Tuning a minibinder against a bacterial SnoaL-like domain-containing protein

The starting design is a helical minibinder of 67 residues. It sets its third helix and tail against the target, a bacterial SnoaL-like domain-containing protein, while its opening loop runs along a target strand and its first helix rests nearby.

The target sequence is MRPLIDRYIDAYNRIDVDAMLLTLHPAIVFENHAGGQRTLRTEGLLDFDRLARSTQPLFSARRQVITAYREQGDTAWAEIQFDGIFAIDLPNGIRAGQRIAMPGRSEYRVFDGLLVYIADHSA

The starting binder is SSIYVSEEELRKLLRMLRSIIEEAVAEERKVHPGLTDDELIEIISDRDPEMKYIVELYFMLAFNFAK

Modelled complex:
Amino acid sequence: MRPLIDRYIDAYNRIDVDAMLLTLHPAIVFENHAGGQRTLRTEGLLDFDRLARSTQPLFSARRQVITAYREQGDTAWAEIQFDGIFAIDLPNGIRAGQRIAMPGRSEYRVFDGLLVYIADHSA
Amino acid sequence: SSIYVSEEELRKLLRMLRSIIEEAVAEERKVHPGLTDDELIEIISDRDPEMKYIVELYFMLAFNFAK
Repeated sequence: MRPLIDRYIDAYNRIDVDAMLLTLHPAIVFENHAGGQRTLRTEGLLDFDRLARSTQPLFSARRQVITAYREQGDTAWAEIQFDGIFAIDLPNGIRAGQRIAMPGRSEYRVFDGLLVYIADHSA
Repeated sequence: SSIYVSEEELRKLLRMLRSIIEEAVAEERKVHPGLTDDELIEIISDRDPEMKYIVELYFMLAFNFAK
């Protein structure tokens, strides 16, 4: 299952939403959790596509790197280092050209050779 | 002063946007108690351009930043 996750991450890093979709099961659930609270959930390819595509203007460059990896059965867990360069100004004073680097972790589940669940977690 | 944005600065923005959205959703649920959060957010966003911006920015950030 690692090669499948690597394809998803490589596509994410290229900001290539169509390539990301090719790794996903039609029943894909994407979740985001921050501070132990779910901050985002999508169900199905349509909602994932719409969300992922809407985020394309945010970064001029983005990169996830797996820094630790474990799998058991149909589930995998990865520690991630994220780096990004903002492409737009944000209302809190962040400016285009500024950079962010932060750790995170991701959980993946595979069904029928495709990613059916992705959960991203941060503190 | 840095070219790097702190994680905490970004998390504060994300929490602020979420709080604004949650408050608006709670008020709208009083009128539409049977609707899902997604349906309520859509109603609020369609009605108010400032809420549309806040919602779009929140989801744009949340997709990328809980890692």

Binder I3 and V5 pair with the backbone of target R99. In the third helix, binder F63 sits among hydrophobic side chains and N64 hydrogen-bonds to target Y12 and R62, while K67 in the tail forms a salt bridge with target D120. Every structure and binding outcome here comes from computation rather than experiment. All substitutions are in the binder.

Round 1 makes L to M at position 10, L to F at 57 and A to Q at 62, after which predicted binding is impaired. The original residues touch target I100, P91 and L40, respectively. Extra bulk may be the trouble, but the variant cannot be placed reliably, so the starting design remains the running best.

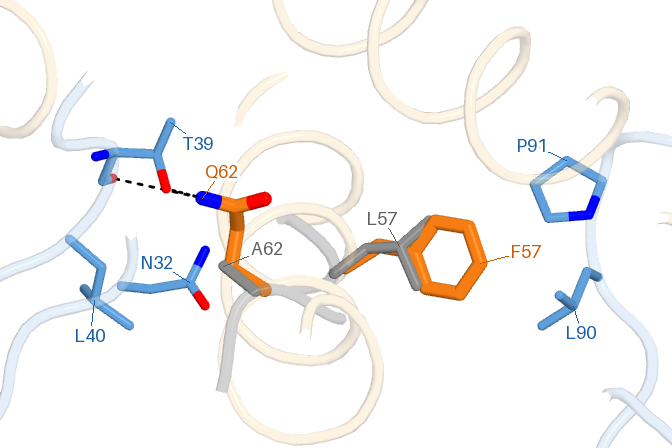
A to Q at 62 and L to F at 57 near target L40 and P91, with old side chains gray, new ones orange and target residues blue. Each close-up shows one of several predicted models, with close polar atoms joined by dashes; the discussion ignores those that don't recur across predictions.

Given E to L at position 7, L to F at 57 and A to M at 66 in round 2, the binder is expected to bind worse. Binder E7 ordinarily lies against target M102, and A66 pairs with the backbone of target H121 and S122. Again no trustworthy arrangement emerges. The shared phenylalanine at 57 is a suspect, though it is not isolated.

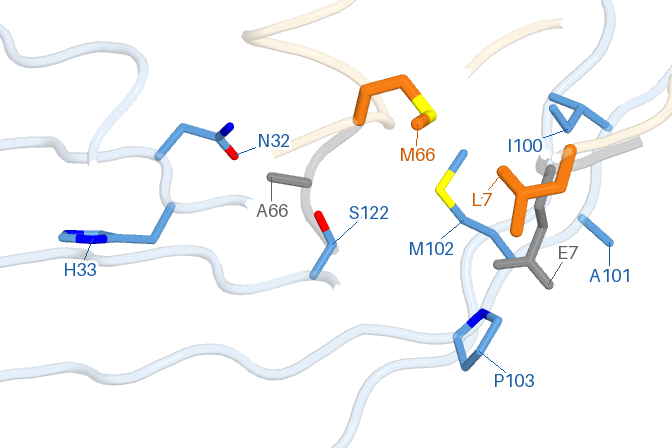
A to M at 66 and E to L at 7, with target N32, M102 and S122.

Round 3 combines L to A at position 10, E to D at 22, N to D at 64 and F to Y at 65. Against the running best, its modelled hold is far looser. Its placement is uncertain, but burying a charge at 64, or a hydroxyl near target F82 and F86, could be costly.

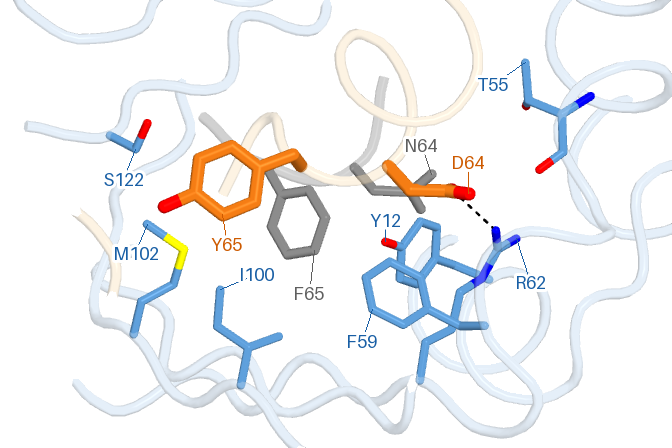
F to Y at 65 and N to D at 64, with target Y12, F59 and R62.

In round 4, I to H at position 3, R to E at 11, L to F at 13 and F to E at 63 give binding computed to be far worse. There is no dependable structure, but I suspect position 63, where a carboxylate would shed water to face target F30, F48 and L51.

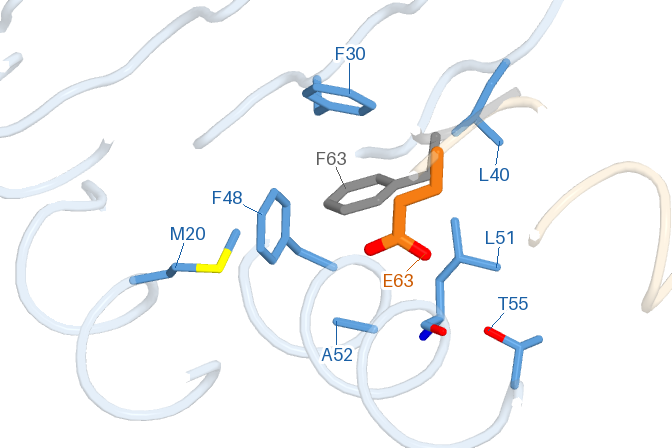
F to E at 63 among target F30, F48 and L51.

In round 5, grafting on I to H at position 3, Y to D at 4 and E to I at 22 leaves the predicted grip about the same, and none is kept. Positions 3 and 4 now only graze target R99, but binder V5 settles against it, perhaps compensating.

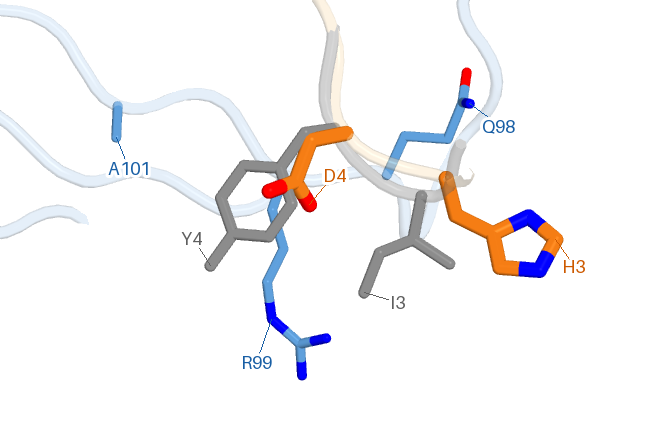
I to H at 3 and Y to D at 4 beside target Q98 and R99.

Following I to E at position 3, Y to D at 4, L to V at 57 and F to Q at 63, round 6 shows impaired predicted binding. The glutamine still reaches target L51 and T55 but misses the rings of F30 and F48. Position 3 also loses its backbone pairing with target R99, so the cost may be shared.

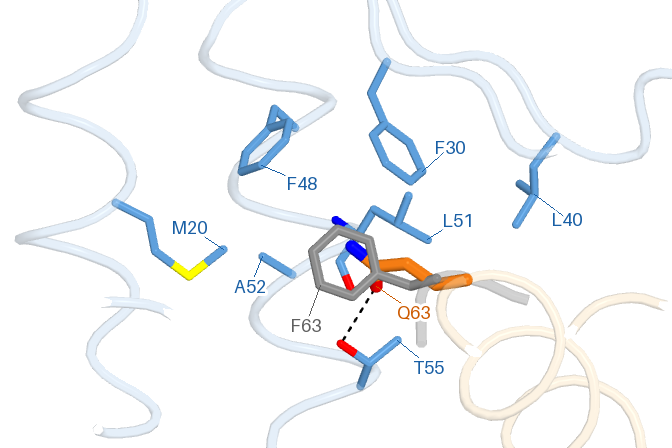
F to Q at 63, with target F30, F48, L51 and T55.

With R to Q at position 18, E to K at 23, F to V at 65 and A to N at 66, the round 7 binder is expected to bind much as before, and is set aside. Valine gives up most of the ring's hydrophobic contacts, while asparagine hydrogen-bonds to target N32 and S122. The effects may cancel.

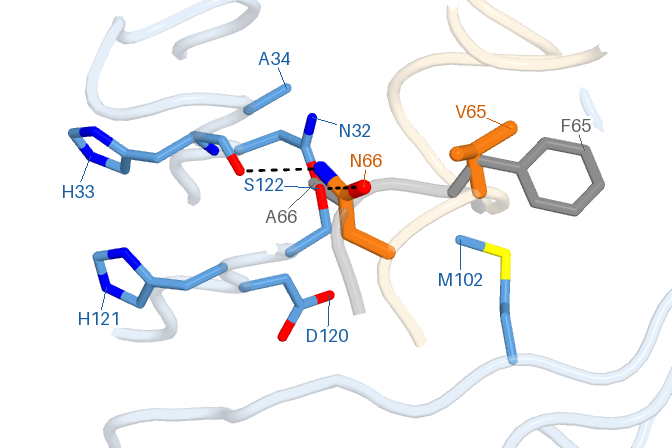
A to N at 66 and F to V at 65, with target N32, M102 and S122.

Round 8 pairs F to V at position 65 with K to R at 67, and the modelled hold is firmer. Valine retains contact with target F59 and F82, and binder L10 picks up target F86. Arginine gives up the salt bridge to target D120 but hydrogen-bonds through its backbone to target S122, suggesting a reseated tail. This becomes the running best.

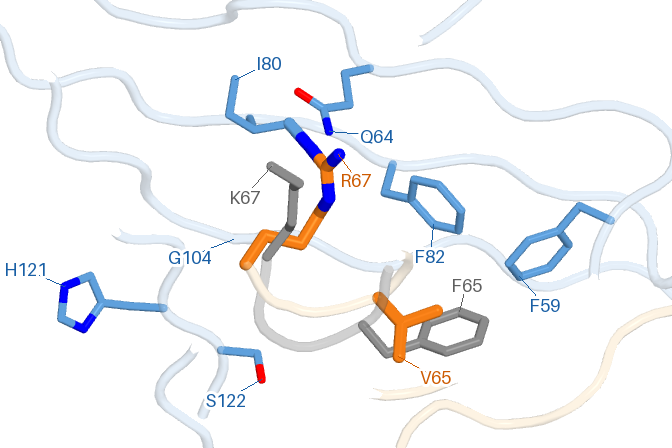
K to R at 67 and F to V at 65, with target F59, F82 and S122.

Round 9 brings I to D at position 3, M to Q at 60 and A to S at 62, and binding is computed to be better. Aspartate preserves the pairing with target R99, which uses only backbone atoms, and serine stays against target L40. Where methionine only made packing contacts, glutamine adds a hydrogen bond to the backbone of target S54, a plausible source of the gain. All three carry forward.

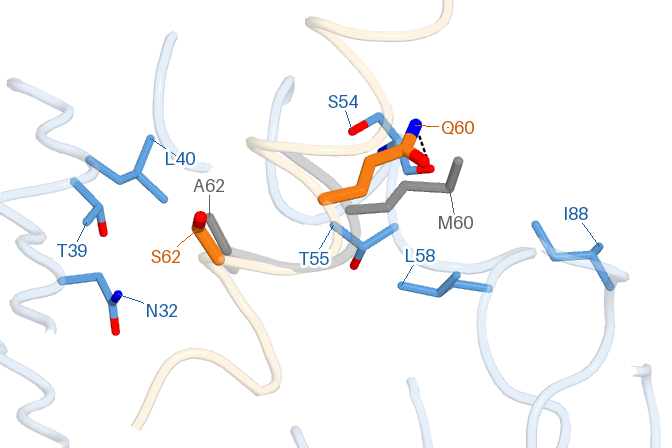
M to Q at 60 and A to S at 62, with target L40, S54 and T55.

In round 10, adding E to H at position 9, Y to S at 58 and F to K at 63 greatly loosens the predicted grip. The complex cannot be modelled with confidence. Serine removes a ring that lay on target T39, and lysine probably suits the hydrophobic pocket around 63 no better than glutamate.

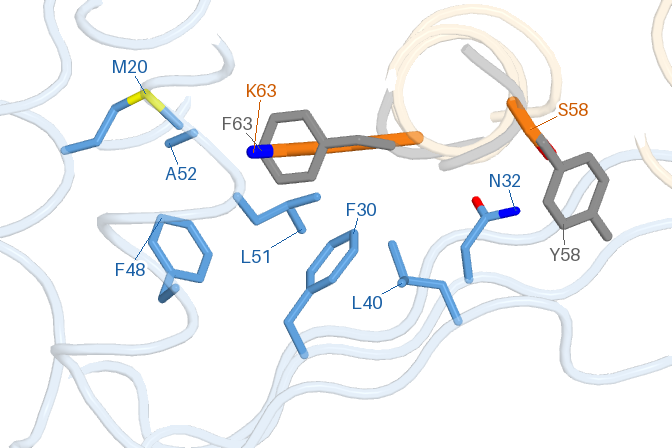
F to K at 63 and Y to S at 58, with target M20, F30 and F48.

After F to K at position 59 and A to N at 66 in round 11, predicted binding is essentially unchanged, and neither is kept. Lysine only brushes target L40, where the phenylalanine rested, while asparagine lies against target N32 and hydrogen-bonds to S122. The binder's ring at 59 seems dispensable in this combination.

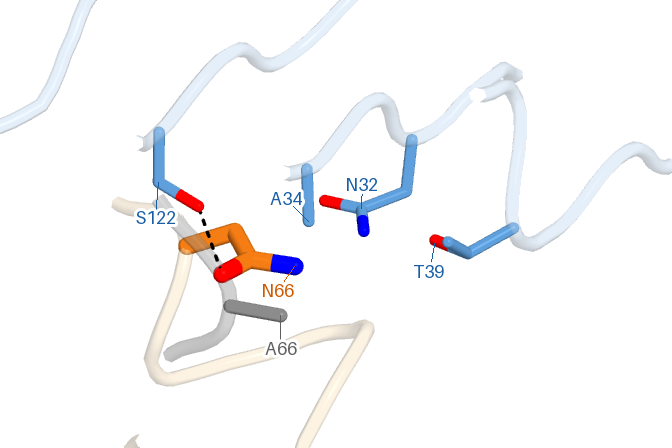
A to N at 66 near target N32 and S122.

If given L to M at position 10, F to Y at 63 and A to G at 66, as in round 12, the binder is expected to bind worse. Tyrosine stays in the pocket, touching target Y12 instead of M20, but its hydroxyl may be awkward to bury. Glycine loses the bond to target S122 and may also slacken the tail.

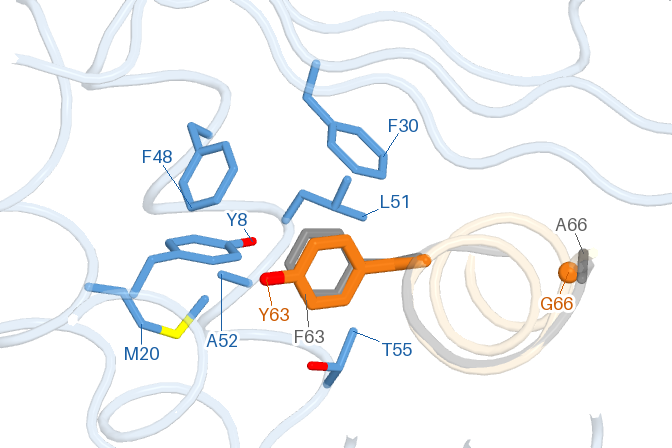
F to Y at 63 and A to G at 66, with target M20, F30 and F48.

Round 13 makes L to M at position 10, K to A at 12, Y to F at 58 and S to Q at 62. The modelled hold is about as firm as that of the running best, which stands. Position 58 leaves target T39 while the glutamine hydrogen-bonds to it, so a longer neutral side chain apparently fits at 62.

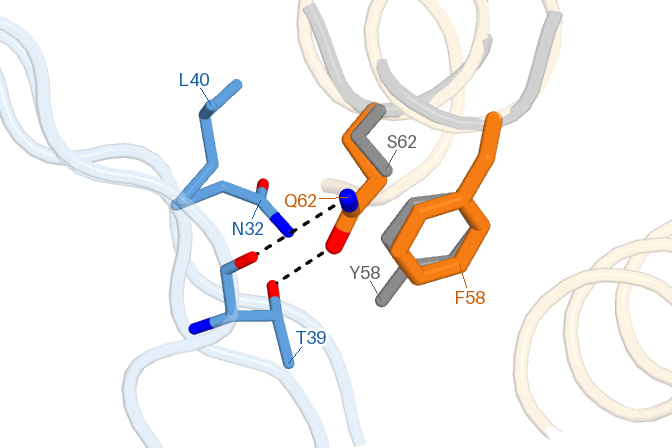
S to Q at 62 and Y to F at 58 beside target T39 and L40.

For round 14, R to N at position 11 and F to V at 63, computed binding is far worse. The arginine hardly met the target, which points to 63. Valine is hydrophobic but short, reaching target L51 and T55 while losing M20, F30, F48 and A52. The pocket seems to need filling.

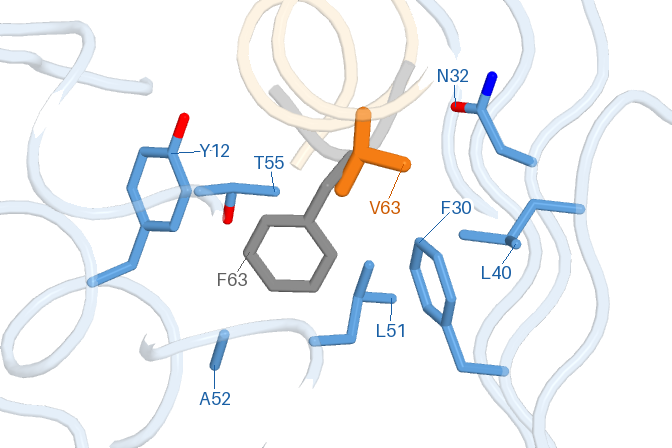
F to V at 63, with target F30, L51 and T55.

Round 15 grafts on E to R at position 9, L to F at 14, E to N at 56 and A to V at 66, greatly improving the predicted grip. In the first helix, arginine now hydrogen-bonds to the backbone of target N92, and phenylalanine reaches target T39, where leucine made no lasting contact. Valine keeps a backbone bond to target N32, and position 56 stays off the interface. A better engaged first helix may explain the gain, though no substitution is isolated. All four join the running best.

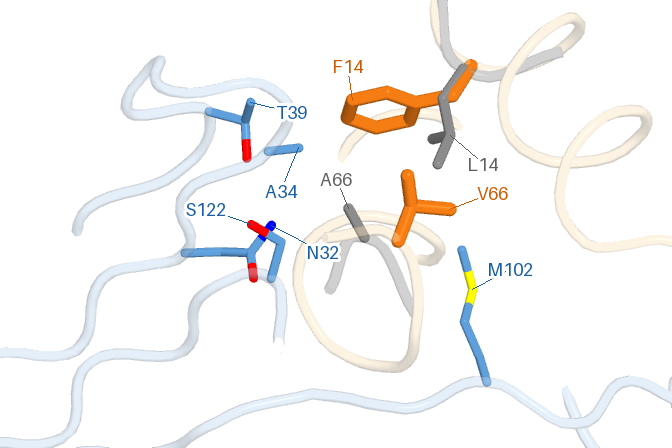
A to V at 66 and L to F at 14, with target N32, T39 and M102.

Following R to Q at position 18 and S to E at 62 in round 16, predicted binding is severely impaired. Glutamate still hydrogen-bonds to target T39, but the backbone bond to target N32 goes, and binder F14 and Y58 lose their contacts with T39. Since glutamine has been tolerated at both 18 and 62, I suspect the new negative charge.

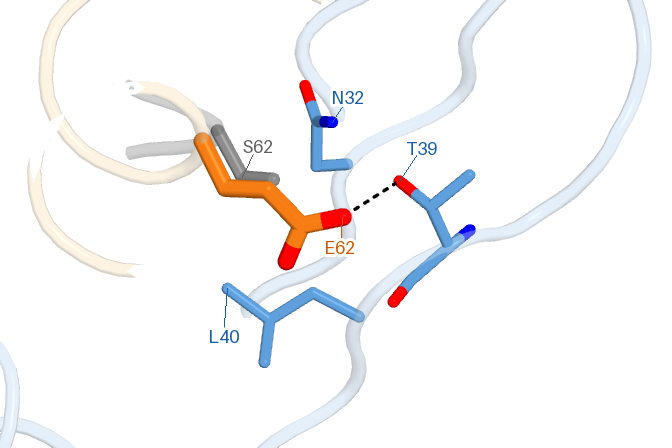
S to E at 62 beside target N32, T39 and L40.

Given L to V at position 61 and N to V at 64 in round 17, the binder is expected to bind far worse. The shorter residue at 61 scarcely reaches target L58. Valine at 64 keeps the backbone bond to target Y12 but cannot make the amide's hydrogen bonds to Y12 and R62. Either loss could matter.

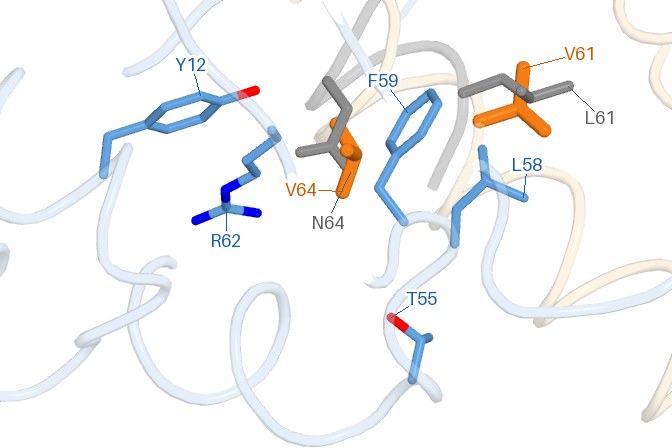
N to V at 64 and L to V at 61, with target Y12, L58 and R62.

Round 18 makes L to I at both positions 10 and 57, and the modelled hold is looser. Position 10 actually gains target I94 and M102, while 57 keeps target L90 but loses P91. The contacts do not clearly explain the result, though beta-branched residues generally suit helices less well than leucine.

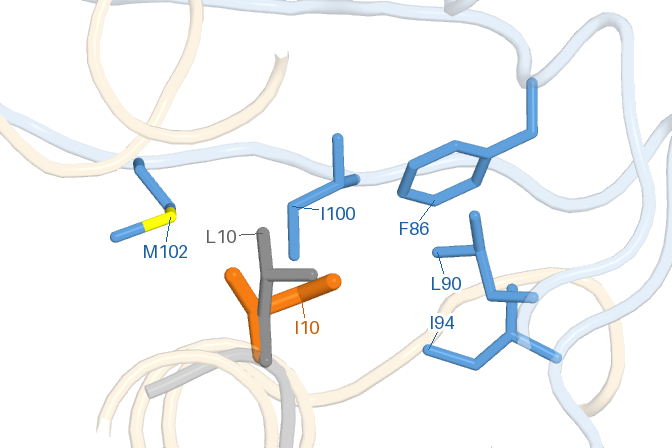
L to I at 10 among target F86, I94, I100 and M102.

In round 19, R to H at position 18 and N to R at 64 give binding computed to be far worse. Position 18 is marginal before and after. Arginine at 64 still lies against target L58 and F59 but, like valine, lacks the side-chain bonds to target Y12 and R62, and its charge may repel the latter.

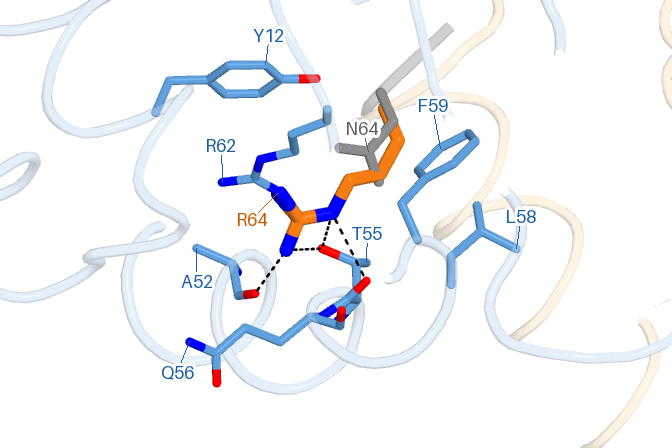
N to R at 64, with target Y12, F59 and R62.

The best design overall is that of round 15, which also carries the substitutions of rounds 8 and 9. Its interface is confidently modelled, and it is predicted to bind far better than the start.

Its sequence is SSDYVSEERLRKLFRMLRSIIEEAVAEERKVHPGLTDDELIEIISDRDPEMKYIVNLYFQLSFNVVR

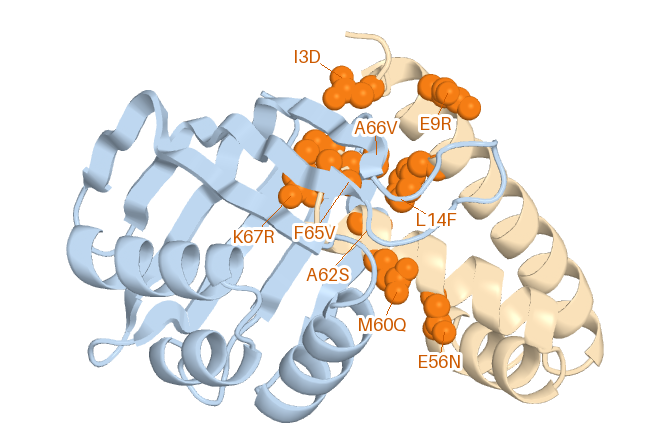
The whole final complex, with the target pale blue, the binder pale orange and side chains that differ from the start as orange spheres.

For this target, the predictions favor a binder anchored by phenylalanine at 63, filling the pocket around target F30, F48 and L51, and asparagine at 64, bonding to target Y12 and R62. Around these they favor leucines at binder positions 10, 57 and 61, neutral polar residues at 60 and 62, and backbone pairing with target R99. Valines at 65 and 66, arginines at 9 and 67 and phenylalanine at 14 are favored too, though only as parts of combinations. They argue against a charged, polar or small residue at 63, and perhaps even tyrosine, against losing the amide at 64, and against a negative charge at 62.